The target is a bacterial short subunit dehydrogenase, or possibly one domain of it. The antibody Fv binds, as modelled, across a surface of helices, strands and loops that mixes charged side chains, exposed backbone and a nonpolar patch. All structures and binding effects here are inferred by computation, not observed.

Target: MPTIAIVGAGPRLGLSIAKVFGRNGFSVALVARTQDKLDRLAVELGESGIDAAGFAADIMDRPPLIAAFTGIKERFGTIDVLEFSPAPHNPVPGITMTGPPPPPPSAPGC

Starting Fv: VH: QVQLVQSGAEVKKPGASVKVSCKASGYGVERLSIHWVRQAPGQGLEWMGRIGLNDGETKYAPRLQDRVTMTRDTSTSTVYMELSSLRSEDTAVYYCASEKSIRYYWGQGTTVTVSS VL: DVVMTQSPLSLPVTLGQPASISCKSSQSLPPWLAYLLLNWFQQRPGQSPRRLIYQASRRDPGVPDRFSGSGSGTDFTLKISRVEAEDVGVYYCLQLLNGLRLFGQGTRLEIK

Computed backbone of the complex, before any changes:
Amino acid sequence: MPTIAIVGAGPRLGLSIAKVFGRNGFSVALVARTQDKLDRLAVELGESGIDAAGFAADIMDRPPLIAAFTGIKERFGTIDVLEFSPAPHNPVPGITMTGPPPPPPSAPGC
Amino acid sequence: QVQLVQSGAEVKKPGASVKVSCKASGYGVERLSIHWVRQAPGQGLEWMGRIGLNDGETKYAPRLQDRVTMTRDTSTSTVYMELSSLRSEDTAVYYCASEKSIRYYWGQGTTVTVSS
Amino acid sequence: DVVMTQSPLSLPVTLGQPASISCKSSQSLPPWLAYLLLNWFQQRPGQSPRRLIYQASRRDPGVPDRFSGSGSGTDFTLKISRVEAEDVGVYYCLQLLNGLRLFGQGTRLEIK
């Protein structure tokens, strides 16, 4: 069973990505700071027939984030796709920020 | 909701094999990992292994890996657990179980009796 | 080999009083990892098991709030704030580890 991990999952974009992959046979792991929000998303995805679970972690805190990925592998077996939030946005003074931030690096090997 | 329904009770002699089925029904069951757990009379739960319904990938408990085989039929969403070279110690209730999202589902159990 | 050890193995409790069940892993895992991988199950007499708690402290839907879970690292606890007659049964912890599922040996809860 392929698995997507969605880091920075929210109720709008993260849920939409989760539904697209879930309908295409992926299990869905949701990673974000707030477990209550993750549980609500997992329930909604489950009502659509998608196997989903939340793994609370702050992306700025490496040890809990690494544990979240290990937990995903224990729950689902693999991580085949990693969807990561865009890199932090640091605007240049005096310039209007209208472009997207640079894409994050490729997912590391787990 | 997911429902897991198991085959009926079995009586076997030592040295025989037994094959227990578990049929999954509900939304998205084809993606589930189905676990087998047994419970000897008066004893605790023992995890035997798991099989993915979609991919057929298996993981077995080390103590049983030489005797247990799990298979699946995707067209019926059914998994099978076969235990060979049966001993009296294999007398137990055999459960299938699966986690989907934040819920956990169990079959009704299948009693297997191994007696001379 | 990793073993999950429960204590006590037999727990007689007076109705309405609290109960506490311990589960200890023989392998030290980082607290945040072990927390994500620890579950609790209840098996009432004559019934299939039922999960109560996942990720050490989160109740499954429909589980009464008198059940709570806590712990990290190697030591986990299931508490029942006020025992009711329907709570009679055997309680199991389960830890996910390296693709395996490791049950504790069970704690039998009985009414005195």

Numbering is sequential along each chain. The starting design is the first lead.

## Mutant 1

Heavy-chain R31G + light-chain L36E is predicted to make binding weaker. In CDR-H1, R31 packs against target M1 and G25 and hydrogen-bonds to the G22 backbone, whereas glycine only grazes M1. In CDR-L1, leucine brushes target A67 and A68, and glutamate brushes F55, A56 and A67. A charge probably suits this nonpolar patch poorly, though either substitution could be responsible.

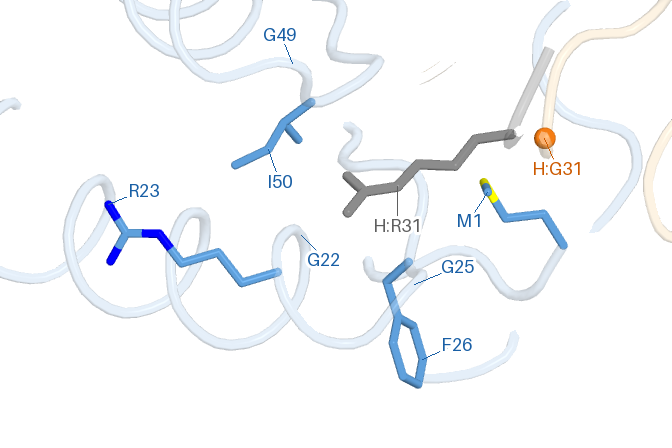
Heavy-chain R31G near target M1, G22 and G25, with the old side chain gray, the new one orange and target residues blue. These views use one predicted model apiece and draw its polar contacts as dashes; the description keeps to bonds found in a majority of the models.

## Mutant 2

Status of heavy-chain I102P + light-chain Y54G: predicted affinity greatly diminished versus the current lead. In the lead, CDR-H3 I102 rests on target V43 and framework Y54 hydrogen-bonds to target D39. The mutant has no reliable placement, so its contacts are unknown. Proline may distort the loop, and glycine removes a whole ring.

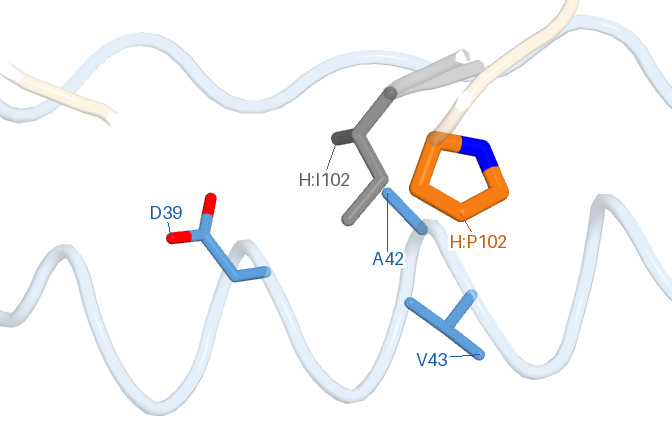
Heavy-chain I102P, overlaid on the lead's pose, beside target D39, A42 and V43.

## Mutant 3

In the light-chain L33I + R58S mutant, the modelled hold on the target is far weaker, and no dependable complex emerges. L33 normally lies against target A67 and T70. R58, in CDR-L2, packs on target Q35 and forms salt bridges with D36 and D39. Serine cannot balance that acidic pair, a plausible but unisolated cause.

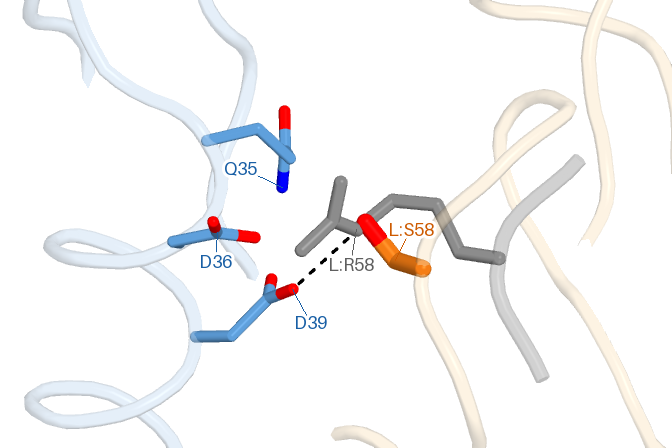
Light-chain R58S beside target Q35, D36 and D39.

## Mutant 4

The heavy-chain R31V + light-chain Q55I mutant shows sharply reduced predicted binding. Its position on the target is uncertain. Valine cannot reproduce the hydrogen bond from R31 to target G22, nor isoleucine the one from Q55 to the target G54 backbone. Their shares of the loss cannot be separated.

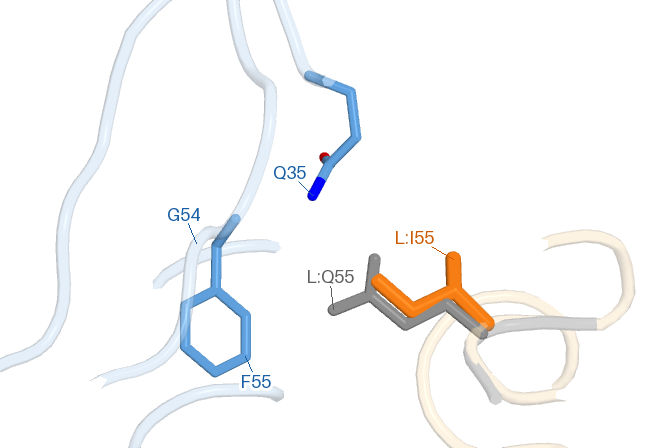
Light-chain Q55I, overlaid on the lead's pose, near target Q35, G54 and F55.

## Mutant 5

With heavy-chain K100F + light-chain L36Y, computed affinity rises far above the current lead's. Phenylalanine gives up lysine's hydrogen bond to the target G46 backbone but covers G46, G49, I50 and D51. Y36 turns a glancing contact into packing on target F55, A67 and A68, and hydrogen-bonds to the A56 backbone.

Both rings probably fill shallow surfaces well, outweighing a lost bond between heavy-chain S101 and target A52. This mutant becomes the lead.

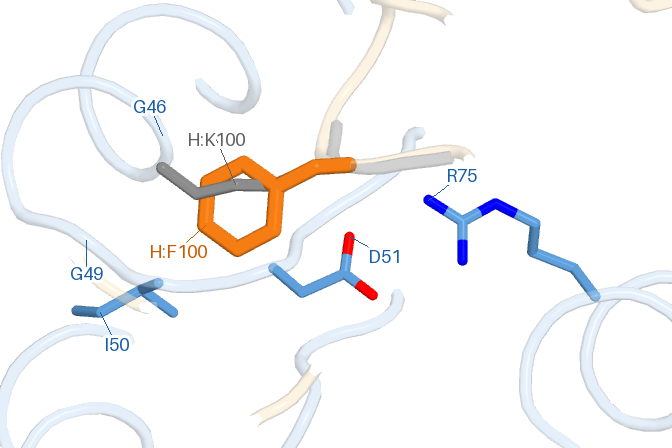
Heavy-chain K100F against target G46, G49, I50 and D51.

## Mutant 6

Heavy-chain D55S + light-chain R101G makes predicted binding weaker. D55, in CDR-H2, hydrogen-bonds to the backbone of target M1, which serine hardly reaches. R101, in CDR-L3, bonds to the target E74 backbone, while glycine makes no lasting contact. Either missing bond could explain the decline.

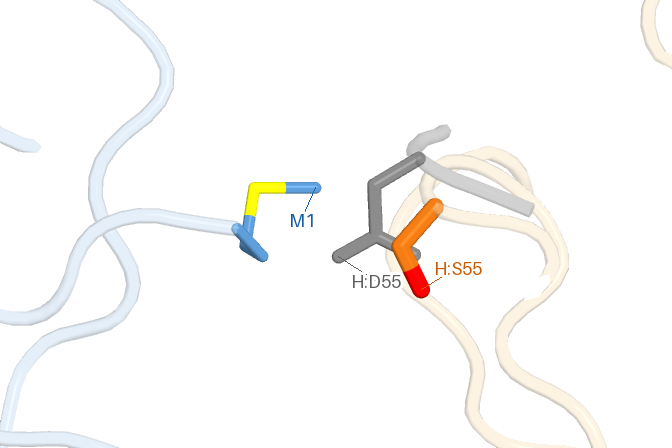
Heavy-chain D55S beside target M1.

## Mutant 7

Status of heavy-chain E99W + light-chain R101N: expected affinity far below the current lead's. No trustworthy pose results. Tryptophan replaces the CDR-H3 glutamate that packs and forms a salt bridge with target R75, adding bulk and removing charge. Asparagine may also be too short to keep arginine's bond to target E74.

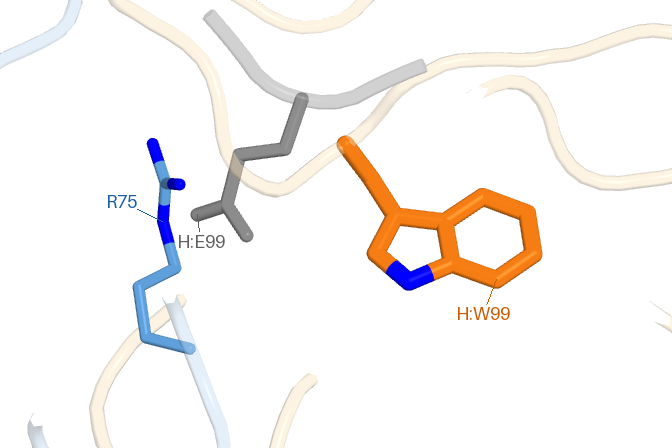
Heavy-chain E99W, overlaid on the lead's pose, beside target R75.

## Mutant 8

In the heavy-chain R31N + light-chain W32Y mutant, the predicted hold on the target is stronger. N31 keeps the packing on target M1 without the G22 and G25 contacts, so those appear dispensable. Y32 lies against target P63 and P64, where the lead's tryptophan packs only on P64. Aromatic rings stack well on proline, which may contribute. Both substitutions carry forward.

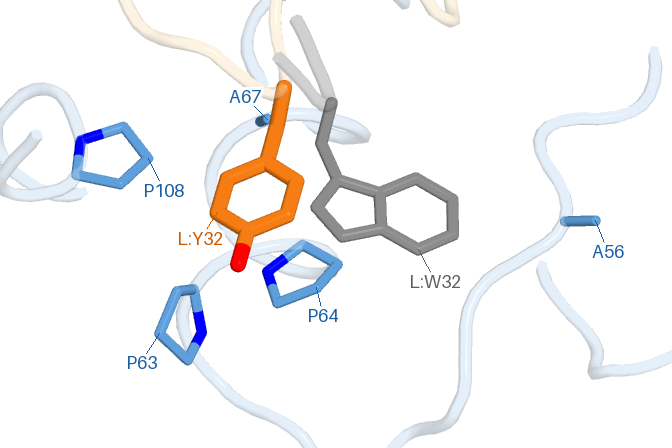
Light-chain W32Y near target P63, P64 and A67.

## Mutant 9

The heavy-chain G28S + light-chain Y32F mutant shows reduced binding in the model. S28 converts a faint contact with target G49 into a hydrogen bond to its backbone, and F32 still packs on target P63 and P64. These contacts do not explain the drop. Glycine's flexibility or tyrosine's hydroxyl may matter.

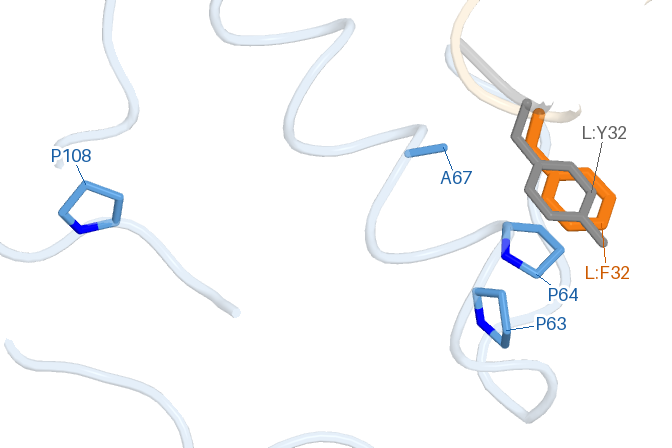
Light-chain Y32F beside target P63 and P64.

## Mutant 10

With heavy-chain I102M + light-chain L97I, predicted affinity sinks below the current lead's. Methionine extends the packing from target V43 to D39 and A42, while light-chain residue 97 just skims target E74 either way. The contacts give no clear cause, although methionine's flexible side chain may cost more to hold in place.

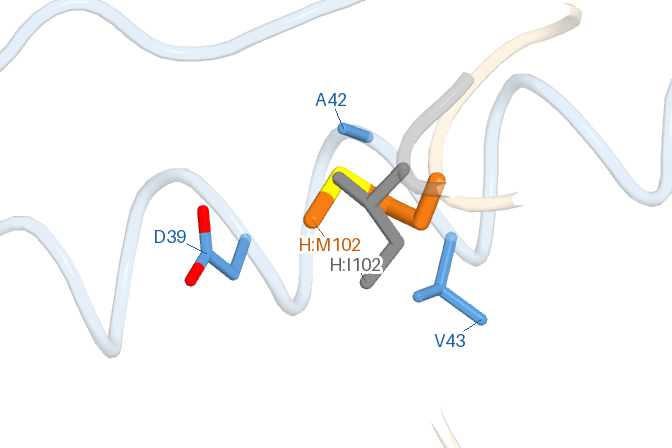
Heavy-chain I102M against target D39, A42 and V43.

## Mutant 11

Heavy-chain N31Q + S101A leaves computed binding about the same. Q31 trades packing on target M1 for packing on D51 and hydrogen bonds to the F26 and D51 backbones. A101 loses serine's bond to the target A42 backbone but keeps its own backbone bonds to D51 and R75. The effects may be small or may cancel. The lead stays.

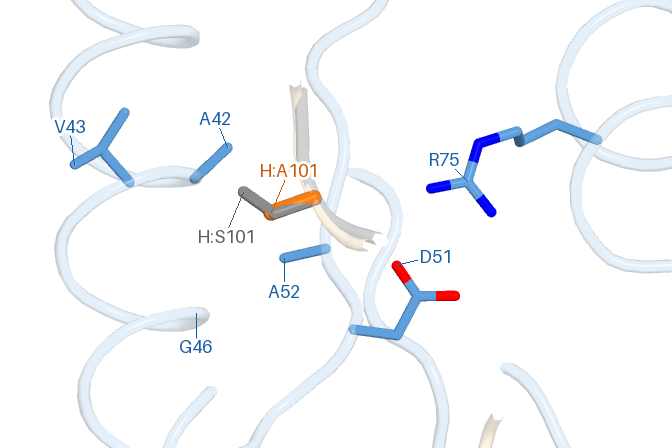
Heavy-chain S101A among target A42, D51 and R75.

## Mutant 12

Status of heavy-chain Y27T + E99Y: modelled affinity greatly diminished versus the current lead. The mutant cannot be placed with confidence. Y27 only brushes target E47 and G49 in the lead, whereas E99 pairs with R75. A second failure with an aromatic at position 99 points toward that salt bridge, though Y27 could also support its own loop.

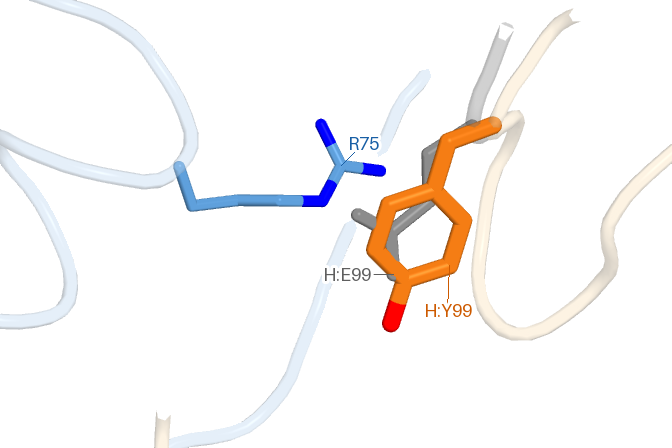
Heavy-chain E99Y beside target R75.

## Mutant 13

In the light-chain Y54S + L96Y mutant, the predicted hold on the target is essentially unchanged. Serine loses the hydrogen bond to target D39, and Y96 packs on target E74 as leucine does. The Y54 bond therefore seems optional, which casts more suspicion on the proline in mutant 2. Neither substitution is kept.

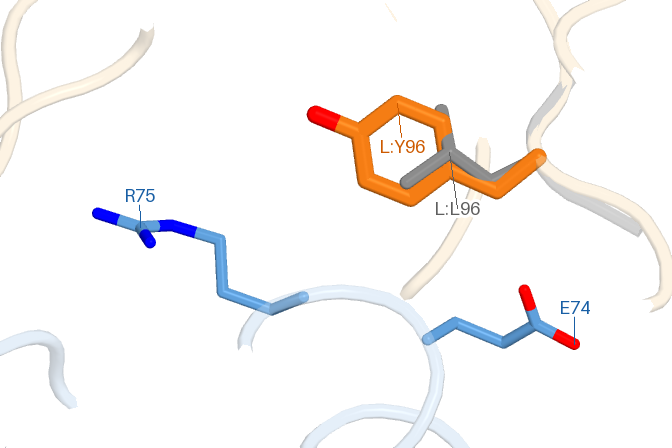
Light-chain L96Y near target E74 and R75.

## Mutant 14

The heavy-chain F100Y + light-chain L96P mutant shows improved predicted binding and becomes the lead. Y100 packs on target G46, I50 and D51, no longer on G49, and adds hydrogen bonds to the G46 and I50 backbones. Heavy-chain I102 gains packing on target D39, while P96 retains little of leucine's contact with target E74. The added hydroxyl plausibly helps, but proline might also stiffen CDR-L3 favorably.

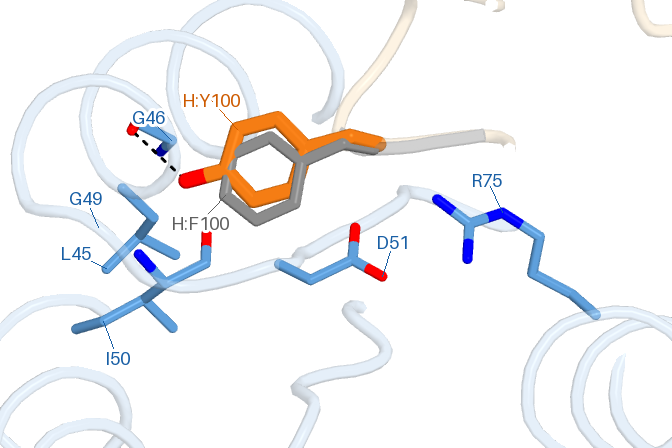
Heavy-chain F100Y against target G46, I50 and D51.

## Mutant 15

With heavy-chain L32D + light-chain Y36W, computed affinity falls far below the current lead's, and the pose shifts. L32 has no persistent target contact, but aspartate puts a negative charge near target D51. W36 packs on target A56 and A67, losing F55, A68 and the A56 hydrogen bond. Charge repulsion and an ill-fitting ring are both likely contributors.

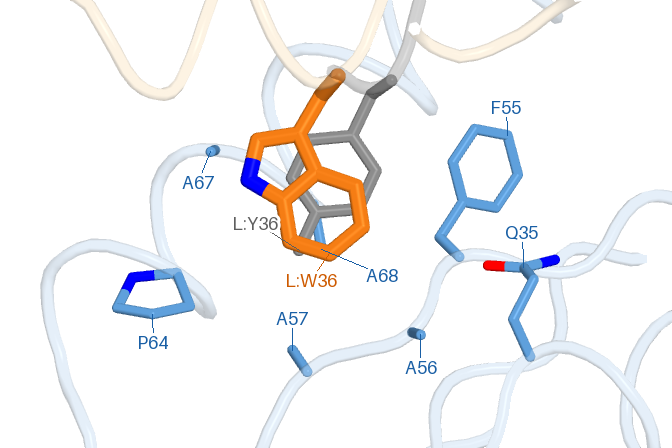
Light-chain Y36W near target F55, A56, A67 and A68.

## The resulting design

Mutant 14 is the best overall, with a confidently modelled interface and far stronger predicted binding than the start. It carries heavy-chain R31N + K100Y and light-chain W32Y + L36Y + L96P.

Final Fv: VH: QVQLVQSGAEVKKPGASVKVSCKASGYGVENLSIHWVRQAPGQGLEWMGRIGLNDGETKYAPRLQDRVTMTRDTSTSTVYMELSSLRSEDTAVYYCASEYSIRYYWGQGTTVTVSS VL: DVVMTQSPLSLPVTLGQPASISCKSSQSLPPYLAYYLLNWFQQRPGQSPRRLIYQASRRDPGVPDRFSGSGSGTDFTLKISRVEAEDVGVYYCLQPLNGLRLFGQGTRLEIK

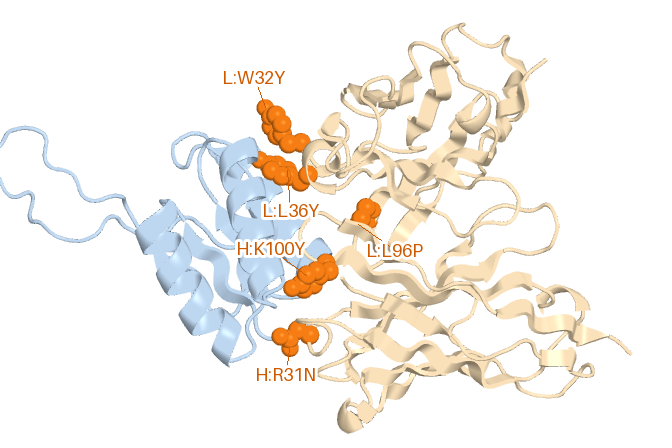
The final complex, with the target pale blue, the binder pale orange and side chains that differ from the start as orange spheres.

Every mutant pairs two substitutions, so preferences at single positions are inferences. The predictions favor tyrosines that both pack and bond to exposed backbone: heavy-chain Y100 at target G46, I50 and D51, and light-chain Y36 at target F55, A56, A67 and A68. A third, light-chain Y32, suits target P63 and P64.

They also favor keeping the charge pairs, heavy-chain E99 with target R75 and light-chain R58 with target D36 and D39, along with the hydrogen bonds from heavy-chain D55 and light-chain Q55 and R101. Heavy-chain position 31 does well with an amide and 102 with isoleucine, while light-chain 54 and 96 appear more tolerant.

The models argue against acids near target D51 or the nonpolar patch, aromatics at heavy-chain 99, proline at heavy-chain 102 and tryptophan at light-chain 36. Extra contacts alone do not guarantee better predicted binding.